# Designing a nanobody against a PepSY domain

An arginine near the end of the target chain offers a binder a long, positively charged side chain, close to exposed strands with backbone groups available for hydrogen bonds. The target is a PepSY domain-containing protein from Rhodospirillales, and the binder is a nanobody. Every structure and change in binding described here is a prediction, not a measurement.

Target sequence: MHRRLLLAGLMLALPARAQPLLPLPEAVRRVEARYLGRMIEAEVVPGRYHEMTPVVYELRWLTPRGDVLRIRVSAVDGALLDVNGQGMLEARRP

Starting nanobody: QVQLVESGGGLVQVGGSLRLSCVVSGSRIGLYSVGWYRQAPGKRREMVADILASGNTEYAGSVKGRFTISRDNAKKTSYLQMNNVKPEDTGVYYCRLDPYDEYWGQGTQVTVSS

The predicted pose of the binder on its target:
Amino acid sequence: MHRRLLLAGLMLALPARAQPLLPLPEAVRRVEARYLGRMIEAEVVPGRYHEMTPVVYELRWLTPRGDVLRIRVSAVDGALLDVNGQGMLEARRP
Amino acid sequence: QVQLVESGGGLVQVGGSLRLSCVVSGSRIGLYSVGWYRQAPGKRREMVADILASGNTEYAGSVKGRFTISRDNAKKTSYLQMNNVKPEDTGVYYCRLDPYDEYWGQGTQVTVSS
């Protein structure tokens, strides 16, 4: 691997919109405002086409009743993209 | 700057129907996730319905089966179809645009008469 290609590759590997991601704790606080429970797992994944964001936090969310929800939050602006799982309605804050 | 305008409120008889609209202007993107909330006099604001970017919807138990939330991203508009309304549905209805939590509409009054 040539030094020139590595430097160019590193620069090209960064997205054209390389901006700071929303910190995960802030994404979690946004979910907590909507749902009872706590995060038990988080993963950084690519966004889906319809989500109109390049990066997503995919969370596993443990509800007080013991259900595990899958929640998708934009890592760019904190938009709540999707919530799936048994017990999602029961965990929803009024 | 983002602006939200609710409309379609008014007087409706018990058992009747009403369609509320929330038009968003100034957003550089379409509607992500939209929530509808309501507040009756002397009560706390409560969630009524959400539609998420995925298209998934959630409803408060008190309105499930009677209300339907939808959106038209081309028109930057969310709709709340209220069917079989009850006196308990009386209140001011607001929309909320996620993630722009600071942008609330002015609200539209719904009054259910017997």

Residues are numbered sequentially along each chain, without an antibody numbering scheme. The arginine is target Arg92, which initially forms salt bridges with binder Asp50 and Glu58. CDR2 lies along target residues 80 to 83, CDR1 meets target Met52, and CDR3 faces the helix bearing target Arg30 and Arg34. Each variant edits the parent sequence, meaning the best nanobody so far, and is compared with it.

## 1. Leu52 to Phe, Ala53 to Pro, Tyr100 to Pro

In CDR2, Leu52 packs against target Leu80, Asp82 and Val83, while Ala53 rests on target Leu81 and shares a backbone hydrogen bond with it. Tyr100 in CDR3 has no steady partner.

The modelled interface improves, and this variant becomes the parent sequence. Phe52 covers the same residues as leucine. Pro53, lacking an amide hydrogen, loses the bond but keeps the packing, and Pro100 grazes target Arg30. A broader side chain and stiffer loops may help, but the edits cannot be credited separately.

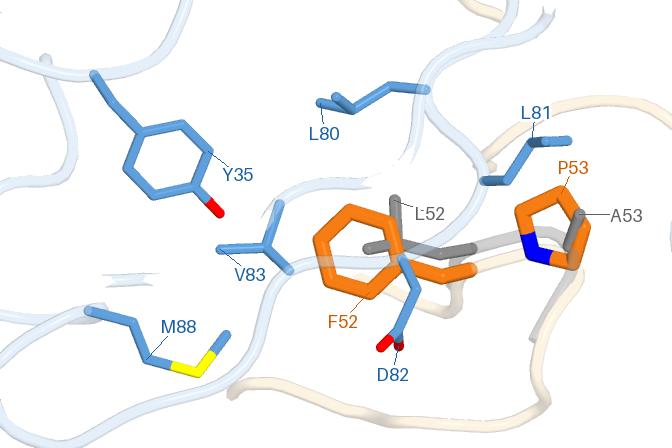
Leu52 to Phe and Ala53 to Pro beside target residues 80 to 83, with old side chains gray, new ones orange and target residues blue. These views use one predicted model apiece and draw its polar contacts as dashes; the description keeps to bonds found in a majority of the models.

## 2. Pro100 to Ser

Pro100 only brushes target Arg30. With serine, the modelled interface holds level, so proline stays. Ser100 finds no lasting contact, suggesting that the ring contributes little at this stage.

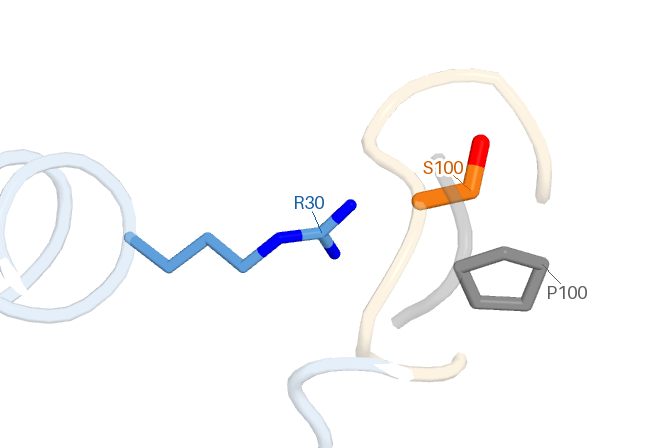
Pro100 to Ser near target Arg30.

## 3. Leu31 to Gly

Leu31 in CDR1 packs against target Met52. The variant outperforms the parent sequence by a wide margin in silico and replaces it.

Gly31 lies lightly against target His50, Glu51, Met52, Ala79 and Leu81. Binder Arg28 now packs on that methionine, and Phe52 reaches target Leu81. Removing the side chain probably lets the loop settle closer, or adopt a shape that glycine makes easier.

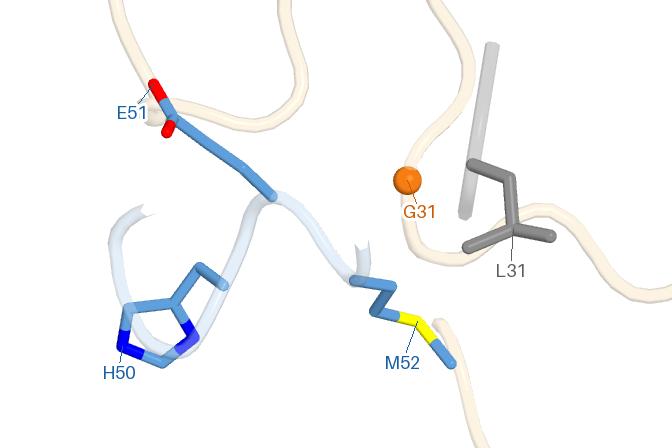
Leu31 to Gly beside target His50, Glu51 and Met52.

## 4. Glu58 to Asp, Asp98 to Tyr

Glu58 in CDR2 hydrogen-bonds to target Tyr35 and the Leu89 backbone, packs against Met88 and Leu89, and pairs with Arg92. Asp98 in CDR3 forms a salt bridge with target Arg34.

The modelled interface deteriorates, and both edits are dropped. The shorter Asp58 keeps only target Met88. Tyr98 packs on target Arg34 and hydrogen-bonds to Arg92, apparently without making up for the changes.

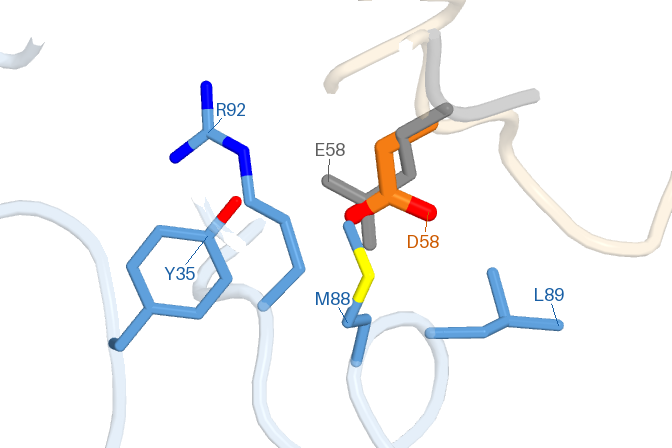
Glu58 to Asp among target Tyr35, Met88, Leu89 and Arg92.

## 5. Thr57 to Ser

Thr57 in CDR2 makes no steady target contact. Performance in silico is essentially unchanged, and threonine is retained. Serine makes no contact either, so the missing methyl group seems unimportant.

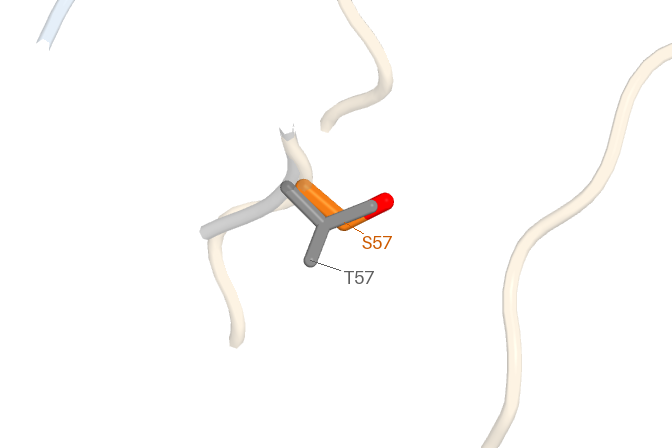
Thr57 to Ser, with no target residue close enough to draw.

## 6. Glu58 to Asp, Glu102 to Asp

Glu58 reaches target Tyr35, Met88, Leu89 and Arg92, whereas Glu102 in CDR3 has no regular partner. The variant performs about as well in silico as the parent sequence, which stays.

Asp58 keeps target Tyr35 and Met88, and Asp102 remains unengaged. The salt bridge from position 58 thus looks dispensable.

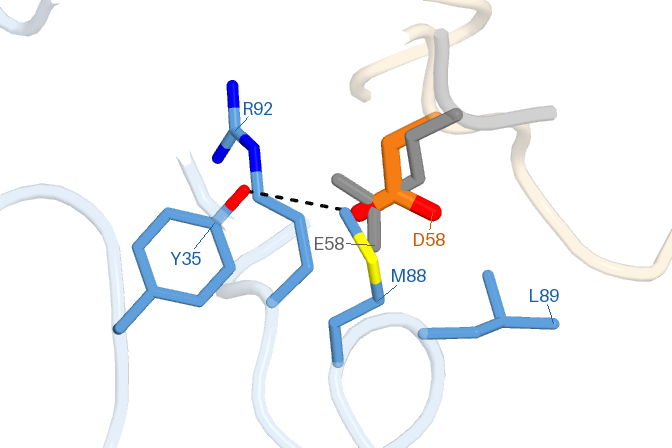
Glu58 to Asp near target Tyr35, Met88, Leu89 and Arg92.

## 7. Val34 to Ile, Glu58 to Asp, Asp98 to Tyr

Val34 in CDR1 has no steady target contact, Glu58 holds its network around target Tyr35, and Asp98 pairs with target Arg34. This combination underperforms in silico and is set aside.

Ile34 gains no partner, Asp58 keeps only target Met88, and Tyr98 hardly reaches target Arg34. Since Asp58 is tolerated in variant 6, suspicion falls on the tyrosine, though it is never tested alone.

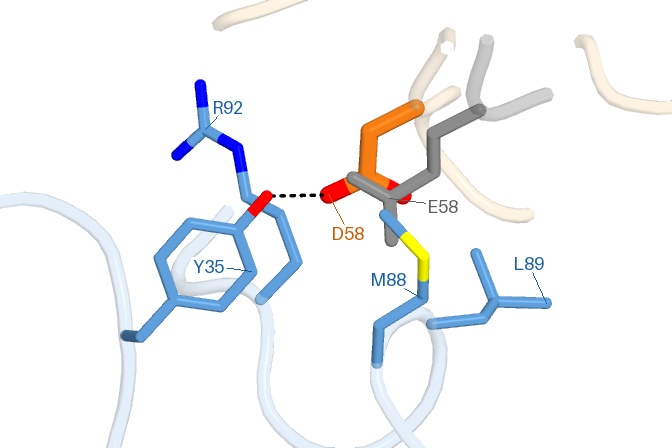
Glu58 to Asp facing target Tyr35, Met88, Leu89 and Arg92.

## 8. Asp98 to Pro

Asp98 supplies a negative charge opposite target Arg34. With proline, the modelled interface deteriorates sharply, so aspartate stays.

Pro98 only skims the arginine, although binder Pro100 gains packing on target Ala79. Besides removing the salt bridge, the edit creates three consecutive prolines, which may force CDR3 into an awkward shape.

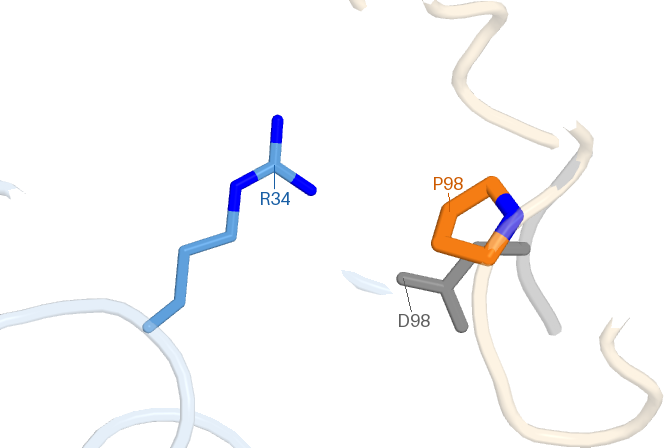
Asp98 to Pro beside target Arg34.

## 9. Gly31 to Asp

Gly31 sits lightly against target residues 50 to 52, Ala79 and Leu81. The variant underperforms badly in silico and is discarded.

Asp31 grazes only target Met52 and Ala79, and binder Arg28 and Tyr32 lose their respective packing on those residues. Added bulk probably displaces CDR1, and repulsion from target Glu51 may contribute.

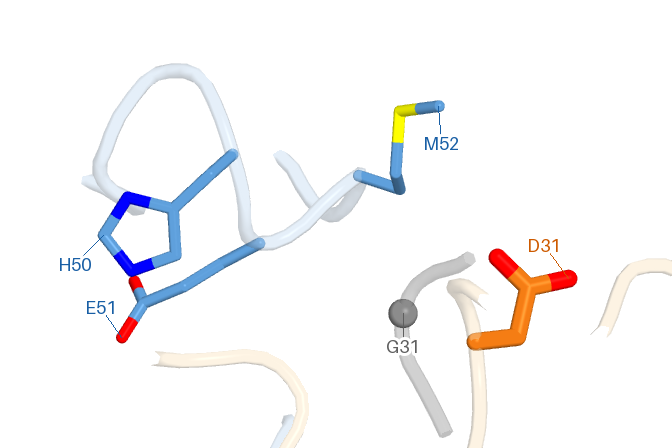
Gly31 to Asp beside target His50, Glu51 and Met52.

## 10. Arg28 to Tyr, Asp50 to Pro, Glu58 to Asp

Arg28 packs on target Met52, Asp50 in CDR2 bridges target Arg34 and Arg92, and Glu58 also pairs with Arg92. A steep deterioration of the modelled interface leaves the parent sequence in place.

Tyr28 preserves the packing, but Pro50 merely brushes target Leu89 and Asp58 keeps only target Met88. Binder Ser33 also loses its hydrogen bond to the target Leu80 backbone. Proline is a plausible culprit, since it removes a charge and can distort a strand.

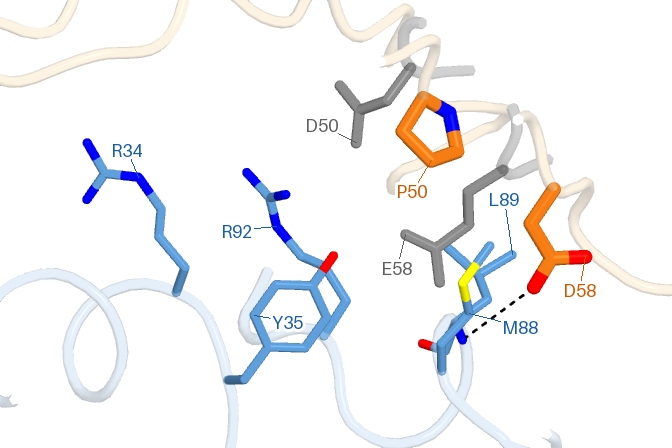
Glu58 to Asp and Asp50 to Pro near target Arg34, Tyr35, Met88, Leu89 and Arg92.

## 11. Gly30 to Ala, Gly31 to Phe, Asp50 to Phe

Both glycines lightly touch target Met52, and Asp50 pairs with target Arg34 and Arg92. In silico the variant underperforms severely, and it is not kept.

No reliable binding arrangement emerges, so new contacts cannot be read. Crowding in CDR1 and the loss of the acid are both possible causes.

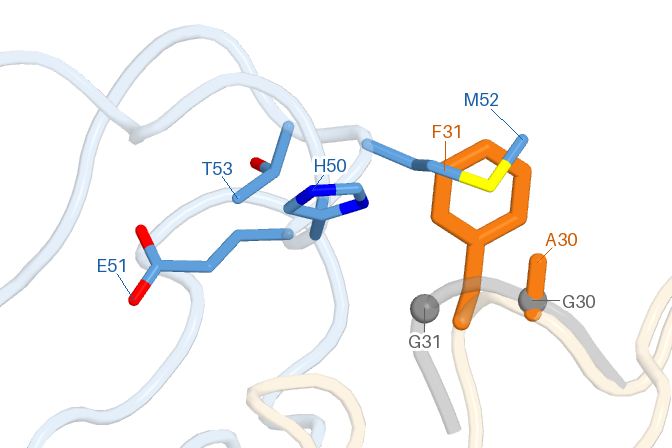
Gly31 to Phe and Gly30 to Ala, overlaid on the parent sequence's pose near target His50, Glu51, Met52 and Thr53.

## 12. Gly31 to Ile, Glu58 to Phe

Gly31 borders target Met52, while Glu58 bonds to target Tyr35 and Arg92. The modelled interface deteriorates greatly, and neither edit is adopted.

The nanobody's placement becomes uncertain. Branched isoleucine would plausibly bring back the crowding suspected with Leu31, though Phe58 may also interfere.

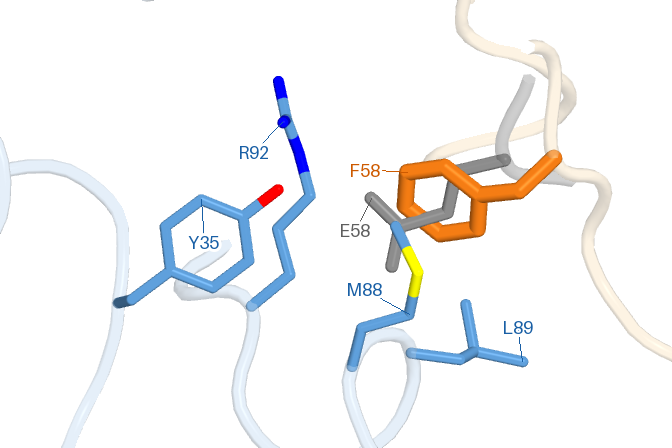
Glu58 to Phe with target Tyr35, Met88, Leu89 and Arg92.

## 13. Glu58 to Ser, Asp98 to Gly

These edits remove the acid that contacts target Tyr35, Met88, Leu89 and Arg92, and the one that pairs with target Arg34. The variant outperforms the parent sequence in silico and takes its place.

Ser58 just brushes target Met88 and Leu89, and Gly98 has no steady partner. However, binder Pro99 now packs on target Leu80, and Pro100 on target Gly78 and Ala79. Glycine may free CDR3 to seat its prolines, although neither edit is isolated. Lost charge alone therefore seems an incomplete explanation for the results with Tyr98 and Pro98.

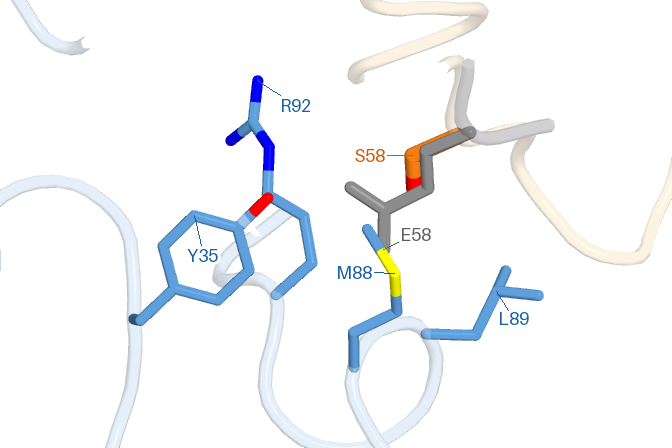
Glu58 to Ser near target Tyr35, Met88, Leu89 and Arg92.

## 14. Pro99 to Asn

Pro99 rests on target Leu80. The modelled interface deteriorates with asparagine, so proline remains.

Asn99 makes no steady contact, and binder Ser33 loses its bond to the target Leu80 backbone. The rigid, nonpolar ring probably suits this leucine better than a flexible, polar side chain.

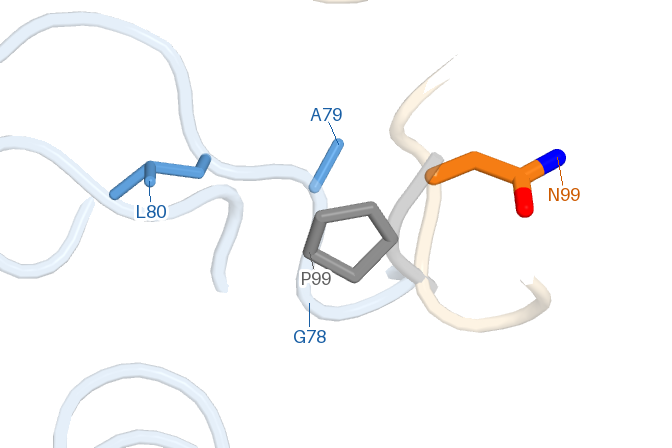
Pro99 to Asn beside target Gly78, Ala79 and Leu80.

## 15. Gly31 to Tyr, Phe52 to Trp, Ser58 to Ile

Gly31 lies near target Met52, Phe52 covers target residues 80 to 83, and Ser58 grazes target Met88 and Leu89. The variant underperforms heavily in silico and is dropped.

The prediction settles on no convincing complex. All three edits add bulk, and earlier variants make position 31 the leading suspect.

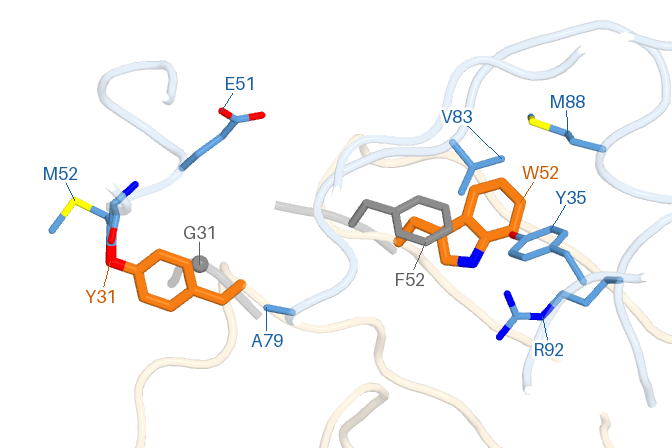
Phe52 to Trp and Gly31 to Tyr with target Tyr35, Glu51, Met52, Ala79, Val83, Met88 and Arg92.

## 16. Asp50 to Glu, Asn56 to Ile, Glu102 to Leu

Asp50 pairs with target Arg92, Asn56 in CDR2 hydrogen-bonds to the target Val83 backbone, and Glu102 now pairs with target Arg34. The modelled interface deteriorates drastically, so the parent sequence stands.

There is no dependable structure to inspect. Two polar partners become hydrophobic and an acid lengthens, any of which could matter.

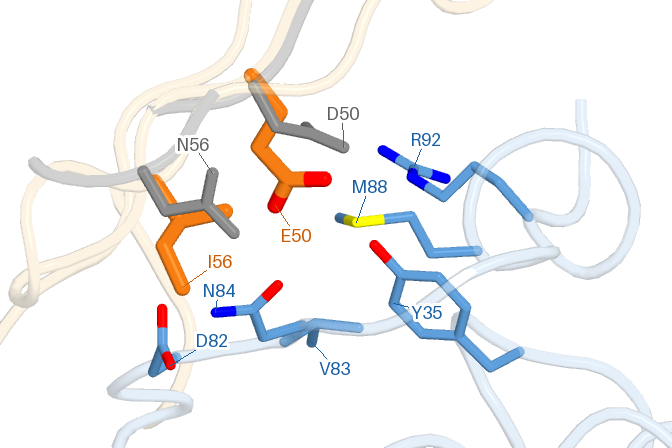
Asn56 to Ile and Asp50 to Glu, overlaid on the parent sequence's pose near target Tyr35, Asp82, Val83, Asn84, Met88 and Arg92.

## 17. Gly31 to Asp, Pro53 to Ser

Gly31 sits close to target residues 50 to 52, and Pro53 packs against target Leu81. This pair underperforms by a large margin in silico and is not carried forward.

The model cannot place the nanobody with confidence. Asp31 alone is damaging in variant 9, so the effect of Ser53 remains unknown.

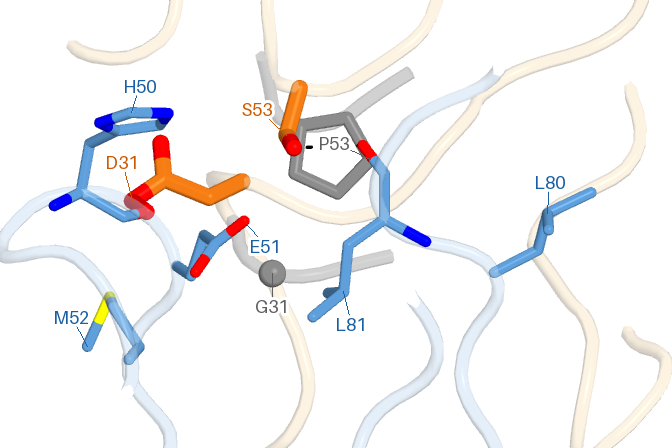
Gly31 to Asp and Pro53 to Ser near target His50, Glu51, Met52, Leu80 and Leu81.

## What this target wants from a binder

The best design is variant 13, which carries Gly31, Phe52, Pro53, Ser58, Gly98 and Pro100. Its interface is confidently predicted, and it far outperforms the starting nanobody in silico.

Final nanobody: QVQLVESGGGLVQVGGSLRLSCVVSGSRIGGYSVGWYRQAPGKRREMVADIFPSGNTSYAGSVKGRFTISRDNAKKTSYLQMNNVKPEDTGVYYCRLGPPDEYWGQGTQVTVSS

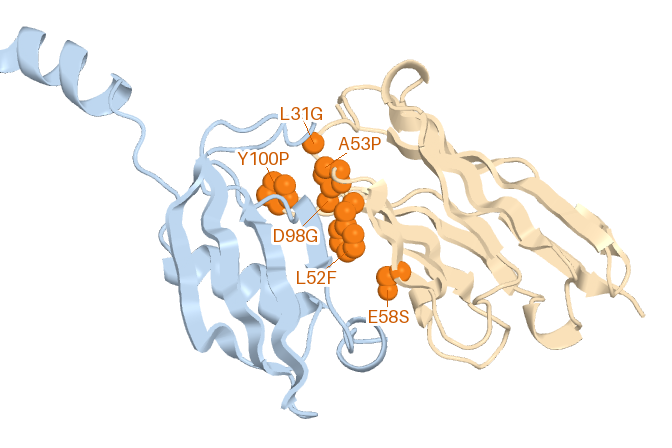
The final complex, with the target pale blue, the binder pale orange and side chains that differ from the start as orange spheres.

The predictions favor nonpolar packing along target residues 77 to 83, supplied by binder Tyr32, Phe52, Pro53, Pro99 and Pro100. Small polar side chains accompany it: binder Ser33, Ser54 and Asn56 hydrogen-bond to the target backbone at Leu80, Leu81 and Val83, respectively. Binder Asp50 and Glu102 meet target Arg92 and Arg34 with negative charge, although their individual importance is untested.

The clearest predicted preference is glycine at binder position 31, beside target Met52. Small residues at 58 and 98 are favored as a pair, even at the cost of salt bridges. The predictions argue against larger side chains at 31, proline at 98 and asparagine at 99, and less directly against tyrosine at 98 or replacing Asp50.